# Editing a nanobody against an Oceanospirillaceae dehydrogenase

The target was a dehydrogenase from Oceanospirillaceae, or possibly one domain of it.

Target sequence: MSERLNDLTQRLHQVGERLRKAQPQSAGVISDEILHQLDQVIDQLREHSGAGYQEGHDWVVQIFTHLPQLNPVIDRDILWYFGGDCLHFLTDDEIALFQQLDEKEAEAESNGEDFDRTAEKARLSAAD

Starting nanobody, numbered sequentially along the chain: QVQLVESGGGLVQSGDSLRLSCTASGRIDSIVAAGWYRQAPGKRRELVADILSDFVIDYADSVKGRFTISRDNTKDTVYLQMNSLKPEDTAVYYCNARFNGSRRGYWGKGTQVTVSS

A model of the two together, with the target as the first chain:
Amino acid sequence: MSERLNDLTQRLHQVGERLRKAQPQSAGVISDEILHQLDQVIDQLREHSGAGYQEGHDWVVQIFTHLPQLNPVIDRDILWYFGGDCLHFLTDDEIALFQQLDEKEAEAESNGEDFDRTAEKARLSAAD
Amino acid sequence: QVQLVESGGGLVQSGDSLRLSCTASGRIDSIVAAGWYRQAPGKRRELVADILSDFVIDYADSVKGRFTISRDNTKDTVYLQMNSLKPEDTAVYYCNARFNGSRRGYWGKGTQVTVSS
Repeated sequence: MSERLNDLTQRLHQVGERLRKAQPQSAGVISDEILHQLDQVIDQLREHSGAGYQEGHDWVVQIFTHLPQLNPVIDRDILWYFGGDCLHFLTDDEIALFQQLDEKEAEAESNGEDFDRTAEKARLSAAD
Repeated sequence: QVQLVESGGGLVQSGDSLRLSCTASGRIDSIVAAGWYRQAPGKRRELVADILSDFVIDYADSVKGRFTISRDNTKDTVYLQMNSLKPEDTAVYYCNARFNGSRRGYWGKGTQVTVSS
């Protein structure tokens, strides 16, 4: 819901900060256009614009398709949140992890309980 | 099975240097992203430094200018050069790495760094 949207937007903001910091050393790999497009996605998501999810999805796919050296900057949660073609970049184990995480969050909400997504993700990721 | 083994920890005095190494075994593919984390007693594990590509590198504010992360994919090894060590750097240091084609990131078992005043 809004916590999911806030988490996505915060993670994208952090991606933008990492890319800006690295841009001078990137030899043109990180262009102003890539950063501008990301800023627009973040603004649209914060405004609850319907275009924000589609443009964010397409921005991430562009990175994985054309700028794969930047793939590690993209949080795996971002891939999960956008879905669609982004899911092709997740492994089956990662998808299972995120599905389980979402199920636990839904159960906590159903019970009126607090849910610490970061702590639970860390706990589930430690399991082989 | 992939394993990450940290080494280079120890007991040193304030102002000393240490170099931590994290070597992957059971892996053919190159490291695509790696990081060093630390956990002091009673505290949460925190990021110290990460290297996400040859030009996407970051450090915690508390270690900037003193610590340097690097990697050597020909040796499947990630390094953390720690200079000007302080007692507040005392912690168990953990390596985390993701490999090309890997399902997930992997954690090492940790190496103790203790800095006496």

All structures were computer models, and the effects on binding were predicted from their interfaces rather than measured.

## Design 1: G101H

The binder's G101, in CDR3, had no steady contact with the target and was changed to histidine. Predicted affinity rose, and this became the working design. H101 lay against target P68 and Q69, probably reaching surface that glycine could not. Elsewhere, binder R44 gained a salt bridge to target D116, and binder R98 and S102 met target P72 and F64, respectively. Binder L52 left target R18, and binder R103 left target T91.

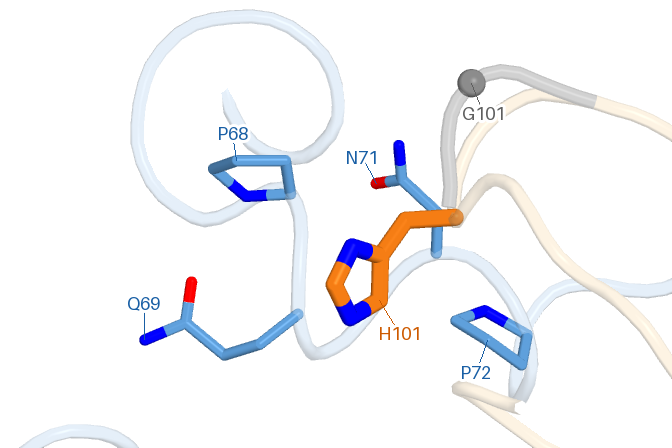
G101H near target P68, Q69, N71 and P72, with the old binder laid onto the new pose (old residue gray, new side chain orange, target blue). Here and below, any dashes link polar atoms that lie close in one sampled model; the discussion ignores those that don't recur across predictions.

## Design 2: L52F

In CDR2, phenylalanine replaced L52, which rested on target P72 and V73. Predicted affinity fell sharply, and the edit was dropped. The binder could no longer be placed reliably, perhaps because the rigid ring was too bulky for a spot that accommodated leucine.

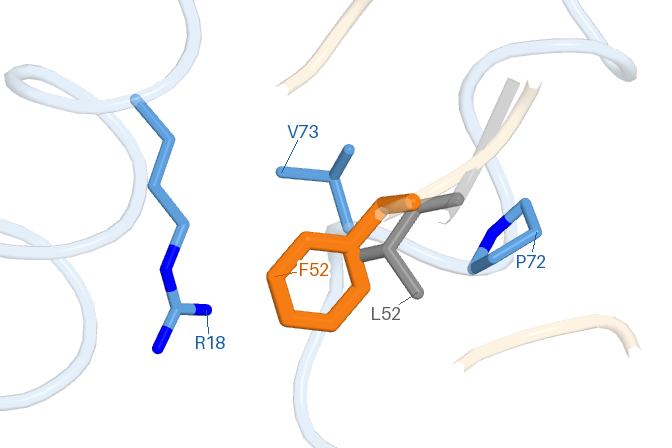
L52F with target R18, P72 and V73.

## Design 3: R98S and R104M

Two CDR3 arginines were edited: R98, which touched target P72 near the like-charged R76, and R104, which touched target E94. The pair lowered predicted affinity and was not kept. M104 reached target E94 and L97, but S98 had no steady partner. Binder H101 lost target P68 and Q69, while CDR2 gained contacts with target R18 and Q69. The losses may have outweighed those gains and any relief of charge repulsion.

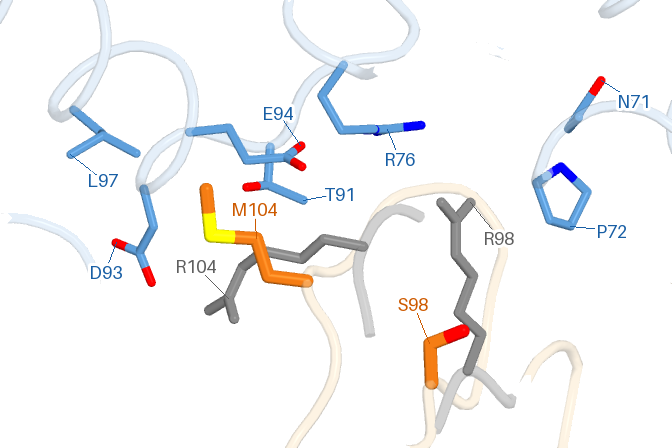
R98S and R104M with target P72, R76, E94 and L97.

## Design 4: R103W and G105D

Also in CDR3, tryptophan replaced R103, which grazed target R76, and aspartate replaced G105, which had no stable contact. Predicted affinity rose, and both edits were carried forward. The pose shifted, with W103 brushing target T91 and E94 and D105 remaining free. Binder L52 regained target R18, while binder A33 and R98 left target P72 and the binder's R44 salt bridge disappeared. The new seating may have mattered more than the edited residues' sparse contacts.

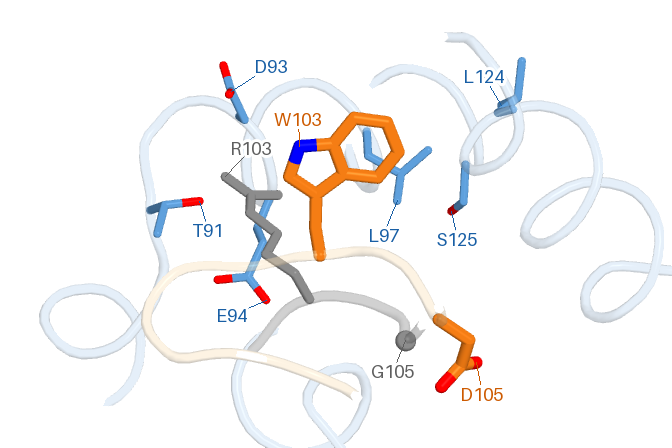
R103W and G105D near target T91, D93, E94 and L97, with the old binder laid onto the new pose.

## Design 5: R98K and R104K

Lysines replaced binder R98, now without a steady partner, and R104, which formed a salt bridge with target D128. A rise in predicted affinity made this the working design. K104 kept the bridge and K98 stayed unengaged, so the contacts did not explain the gain.

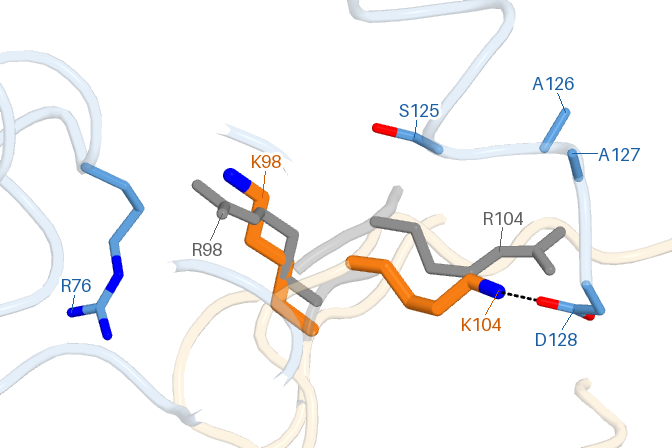
R98K and R104K with target R76, S125 and D128.

## Design 6: V32P and F55N

V32 in CDR1 lightly touched target P72, while F55 in CDR2 nestled among target Q25, S26, V29, I30, Q69 and L70. With proline and asparagine in their places, predicted affinity fell steeply, and the working design stood. No dependable pose emerged. A small polar amide would cover that partly hydrophobic patch poorly, although proline could also have distorted CDR1.

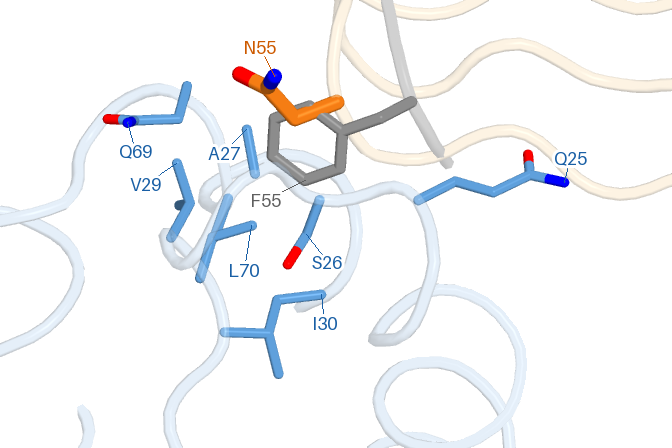
F55N with target Q25, S26, V29, I30, Q69 and L70.

## Design 7: V32D, L52V, F55Y and D58N

Binder V32 and F55 were edited again, together with L52, which contacted target R18, P72 and V73, and the CDR2 residue D58, which formed a salt bridge with target K21. The result was a large fall in predicted affinity, and the set was discarded. D32 still grazed target P72, but V52 lost target R18, Y55 lost target V29, I30 and Q69, and N58 only brushed target R18. Gains elsewhere, including a hydrogen bond from binder S53 to the backbone of target Q69, apparently could not offset the thinner packing and missing bridge.

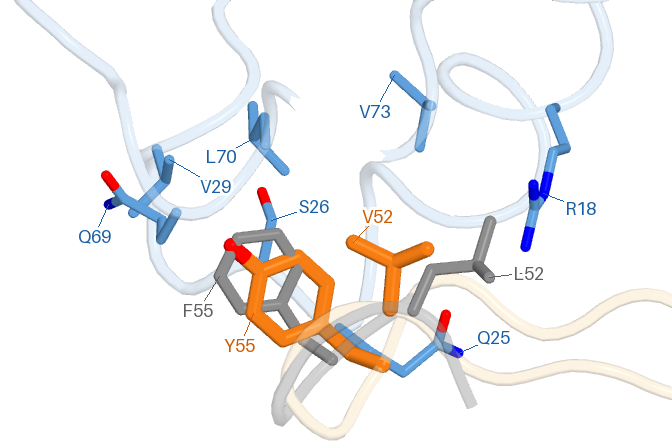
F55Y and L52V with target R18, Q25, S26, V29, L70 and V73.

## Design 8: W103Y and K104R

In the working design, W103 by now lay against target N71, P72 and R76, and K104 paired with target D128. Changing them to tyrosine and arginine lowered predicted affinity, so neither edit was retained. Y103 held only target R76, while R104 touched target D128 and hydrogen-bonded to its backbone in place of the salt bridge. Either the smaller ring or the lost bridge could have been responsible.

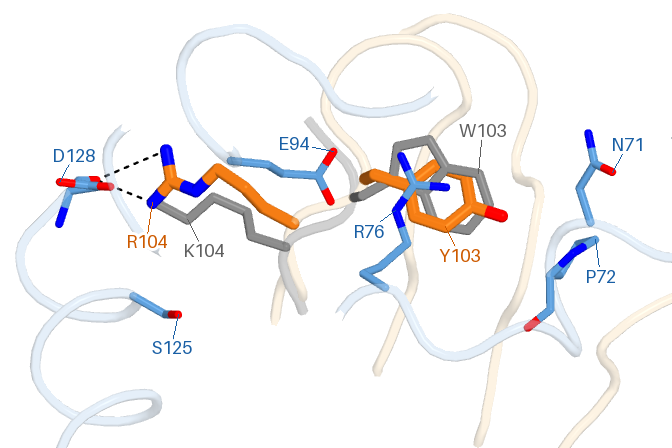
W103Y and K104R with target N71, P72, R76 and D128.

## Design 9: S102D and W103N

Aspartate replaced binder S102, which skimmed target E94, and asparagine replaced W103 at target N71, P72 and R76. Predicted affinity fell, leaving the working design unchanged. D102 grazed target T91, and N103 kept target R76 and formed a hydrogen bond to target E94. That bond may have been a poor exchange for the broad indole ring, and an added negative charge may not have suited this acidic region.

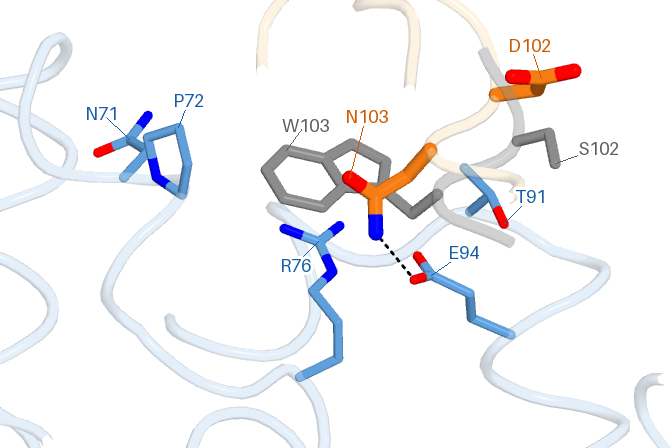
S102D and W103N with target N71, P72, R76, T91 and E94.

## Design 10: V32I, D50F, L52S and S53F

The CDR2 residue D50 formed a salt bridge with target R18, and L52 touched target R18, P72 and V73. Binder V32 and S53 made marginal contact with target P72 and Q69, respectively. Editing all four sent predicted affinity far down, and none of the edits was kept. The binding pose became uncertain. Plausible causes were the loss of the charge pair, the loss of leucine's nonpolar surface and crowding by the new rings.

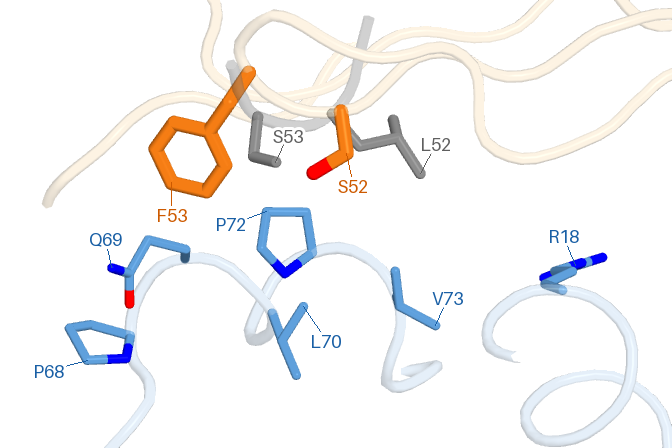
L52S and S53F with target R18, Q69, P72 and V73.

## Design 11: S53H and F55Y

Histidine replaced binder S53, at the edge of target Q69, and tyrosine replaced F55, in the patch around target V29, I30 and L70. Predicted affinity fell heavily, and the pair was rejected. The models gave no trustworthy placement. Together with design 7, this suggested that the patch tolerated a ring hydroxyl poorly, though F55Y was never tried alone.

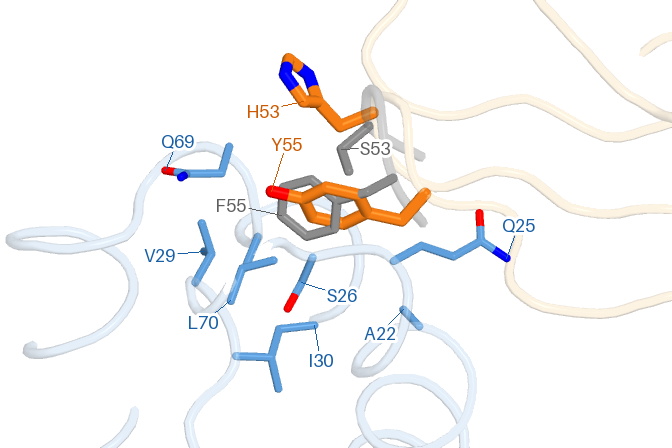
S53H and F55Y with target Q25, V29, I30, Q69 and L70.

## Design 12: I28T, N100S, S102N and K104F

Before these edits, I28 in CDR1 and N100 in CDR3 had no steady contacts, S102 skimmed target E94, and K104 bridged to target D128. Predicted affinity rose, and all four edits entered the working design. F104 gave up the bridge and spread across target D93, E94, L97 and S125. N102 settled against target D93, S100 grazed target T91, and T28 stayed free. Broader CDR3 packing probably helped, but no edit could be credited alone.

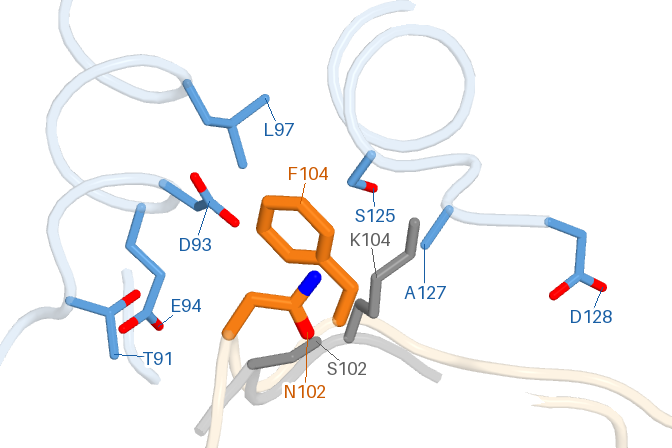
K104F and S102N with target D93, E94, L97, S125 and D128.

## Design 13: D50G, F55L, F104G and Y106N

These edits replaced binder D50, paired with target R18; F55, by target V29, I30 and L70; F104, by target D93, E94, L97 and S125; and Y106, an unengaged CDR3 residue. A steep fall in predicted affinity followed, and the working design was retained. No pose could be assigned with confidence, probably because a salt bridge and aromatic packing in both CDR2 and CDR3 were removed at once.

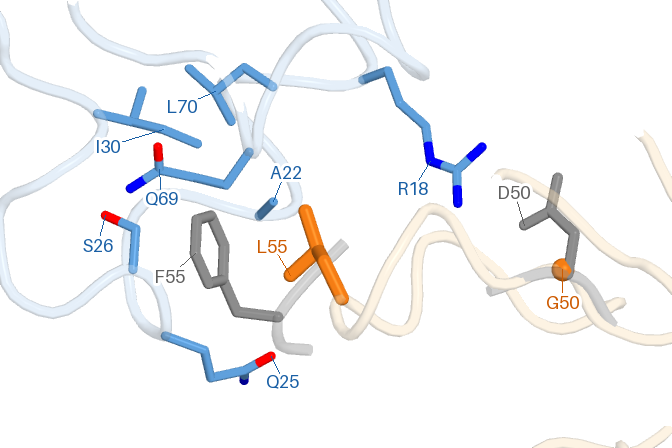
F55L and D50G near target R18, Q25, I30 and L70, with the variant laid onto the earlier design's pose.

## Design 14: D50E, D58S, N102S and Y106V

Binder D50 and D58 bridged to target R18 and K21, respectively, N102 touched target D93, and Y106 had no lasting contact. With all four edited, predicted affinity fell sharply, and the set was dropped. E50 preserved its bridge, but S58, S102 and V106 had no steady partners. Binder L52, V56 and F104 also lost target P72, R18 and S125, respectively. The missing bridge to target K21 likely contributed, and the longer glutamate may have displaced its neighbors.

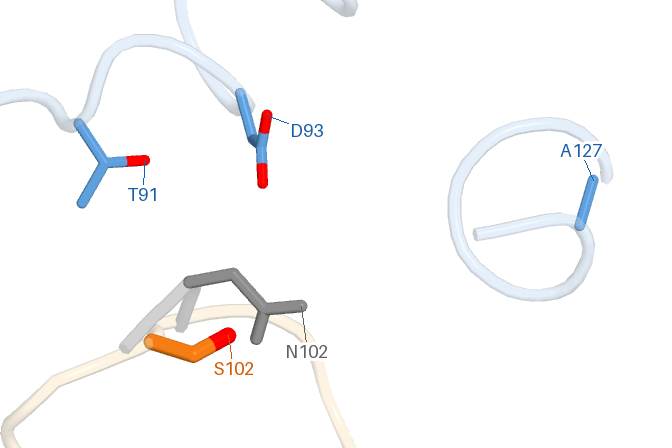
N102S with target T91, D93 and A127.

## Design 15: T28I, V32I, W103Y and F104R

In CDR1, T28 was unengaged and V32 grazed target P72. In CDR3, W103 covered target N71, P72, R76 and E94, and F104 covered target D93, E94, L97 and S125. Replacing these four binder residues greatly lowered predicted affinity, and nothing was carried forward. CDR1 contacts were unchanged, but Y103 kept only target R76, R104 touched only target D128, and binder N102 lost target D93. The shrunken CDR3 footprint was the likely cause.

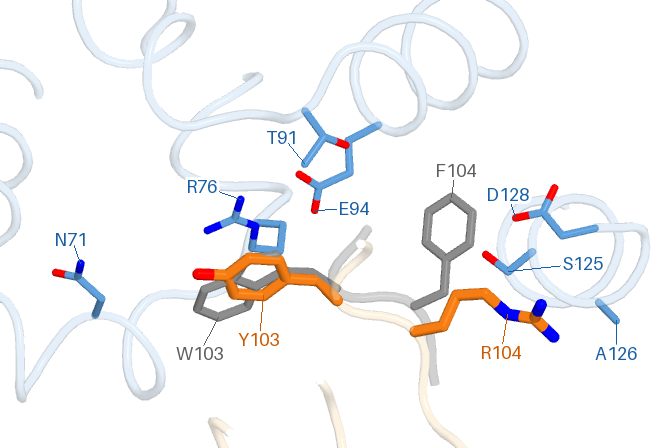
W103Y and F104R with target N71, R76, E94, S125 and D128.

## Design 16: D58R

This edit reversed the charge of binder D58, which lay against target K21 in a salt bridge. Predicted affinity fell far below that of the working design, which was kept. The binder took a different pose, with R58 touching and hydrogen-bonding to target H57. Turning an attraction to target K21 into a repulsion probably disfavored the earlier arrangement.

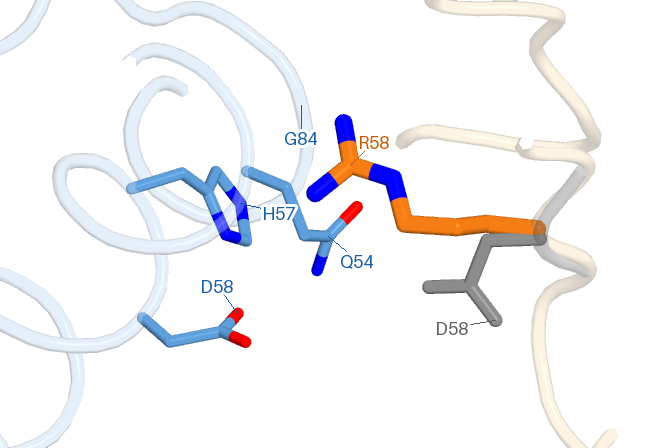
Binder D58R near the target's Q54, H57, D58 and G84, with the old binder laid onto the new pose.

## The final design

Design 12 was the best overall, with predicted affinity far above that of the starting nanobody and a confidently modelled interface. Relative to the start, it carried I28T, R98K, N100S, G101H, S102N, R103W, R104F and G105D.

Final sequence: QVQLVESGGGLVQSGDSLRLSCTASGRTDSIVAAGWYRQAPGKRRELVADILSDFVIDYADSVKGRFTISRDNTKDTVYLQMNSLKPEDTAVYYCNAKFSHNWFDYWGKGTQVTVSS

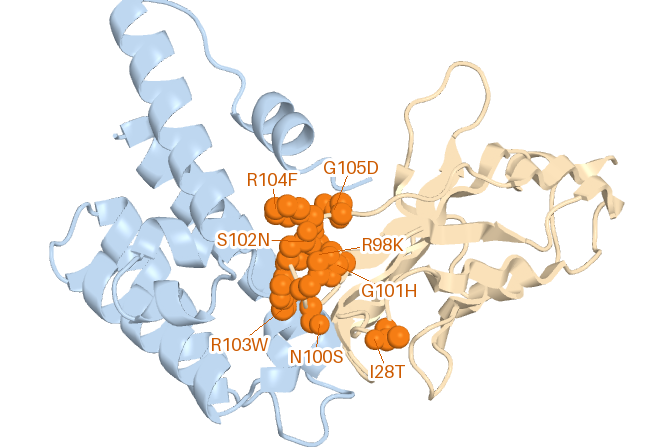
The final complex, with the target pale blue, the binder pale orange and the side chains that differ from the start as orange spheres.

## What the target wants from a binder

The predictions favored leaving the binder's CDR2 intact. Acidic D50 and D58 paired with target R18 and K21. Aliphatic L52 and V56 covered target R18, A22, P72 and V73 between them, and the nonpolar ring of F55 occupied the patch around target V29, I30 and L70. Every design that edited this loop fell sharply in predicted affinity. L52F and D58R did so alone, making an aromatic ring at binder position 52 and a positive charge at 58 the clearest things to avoid. Smaller or more polar residues at 55 and loss of the acid at 50 were also disfavored, though only tried alongside other edits.

Every predicted gain involved CDR3. There the models favored large aromatic side chains, with W103 against target N71, P72, R76 and E94 and F104 against target D93, E94, L97 and S125, supported by polar N102 at target D93. Designs that replaced either ring lost predicted affinity, always with other edits present. G101H was the only edit to help in isolation, although H101 was not among the final interface's main contacts. Overall, the predictions favored a binder that preserved the charge pairs and nonpolar fit of CDR2 while widening the packing surface of CDR3.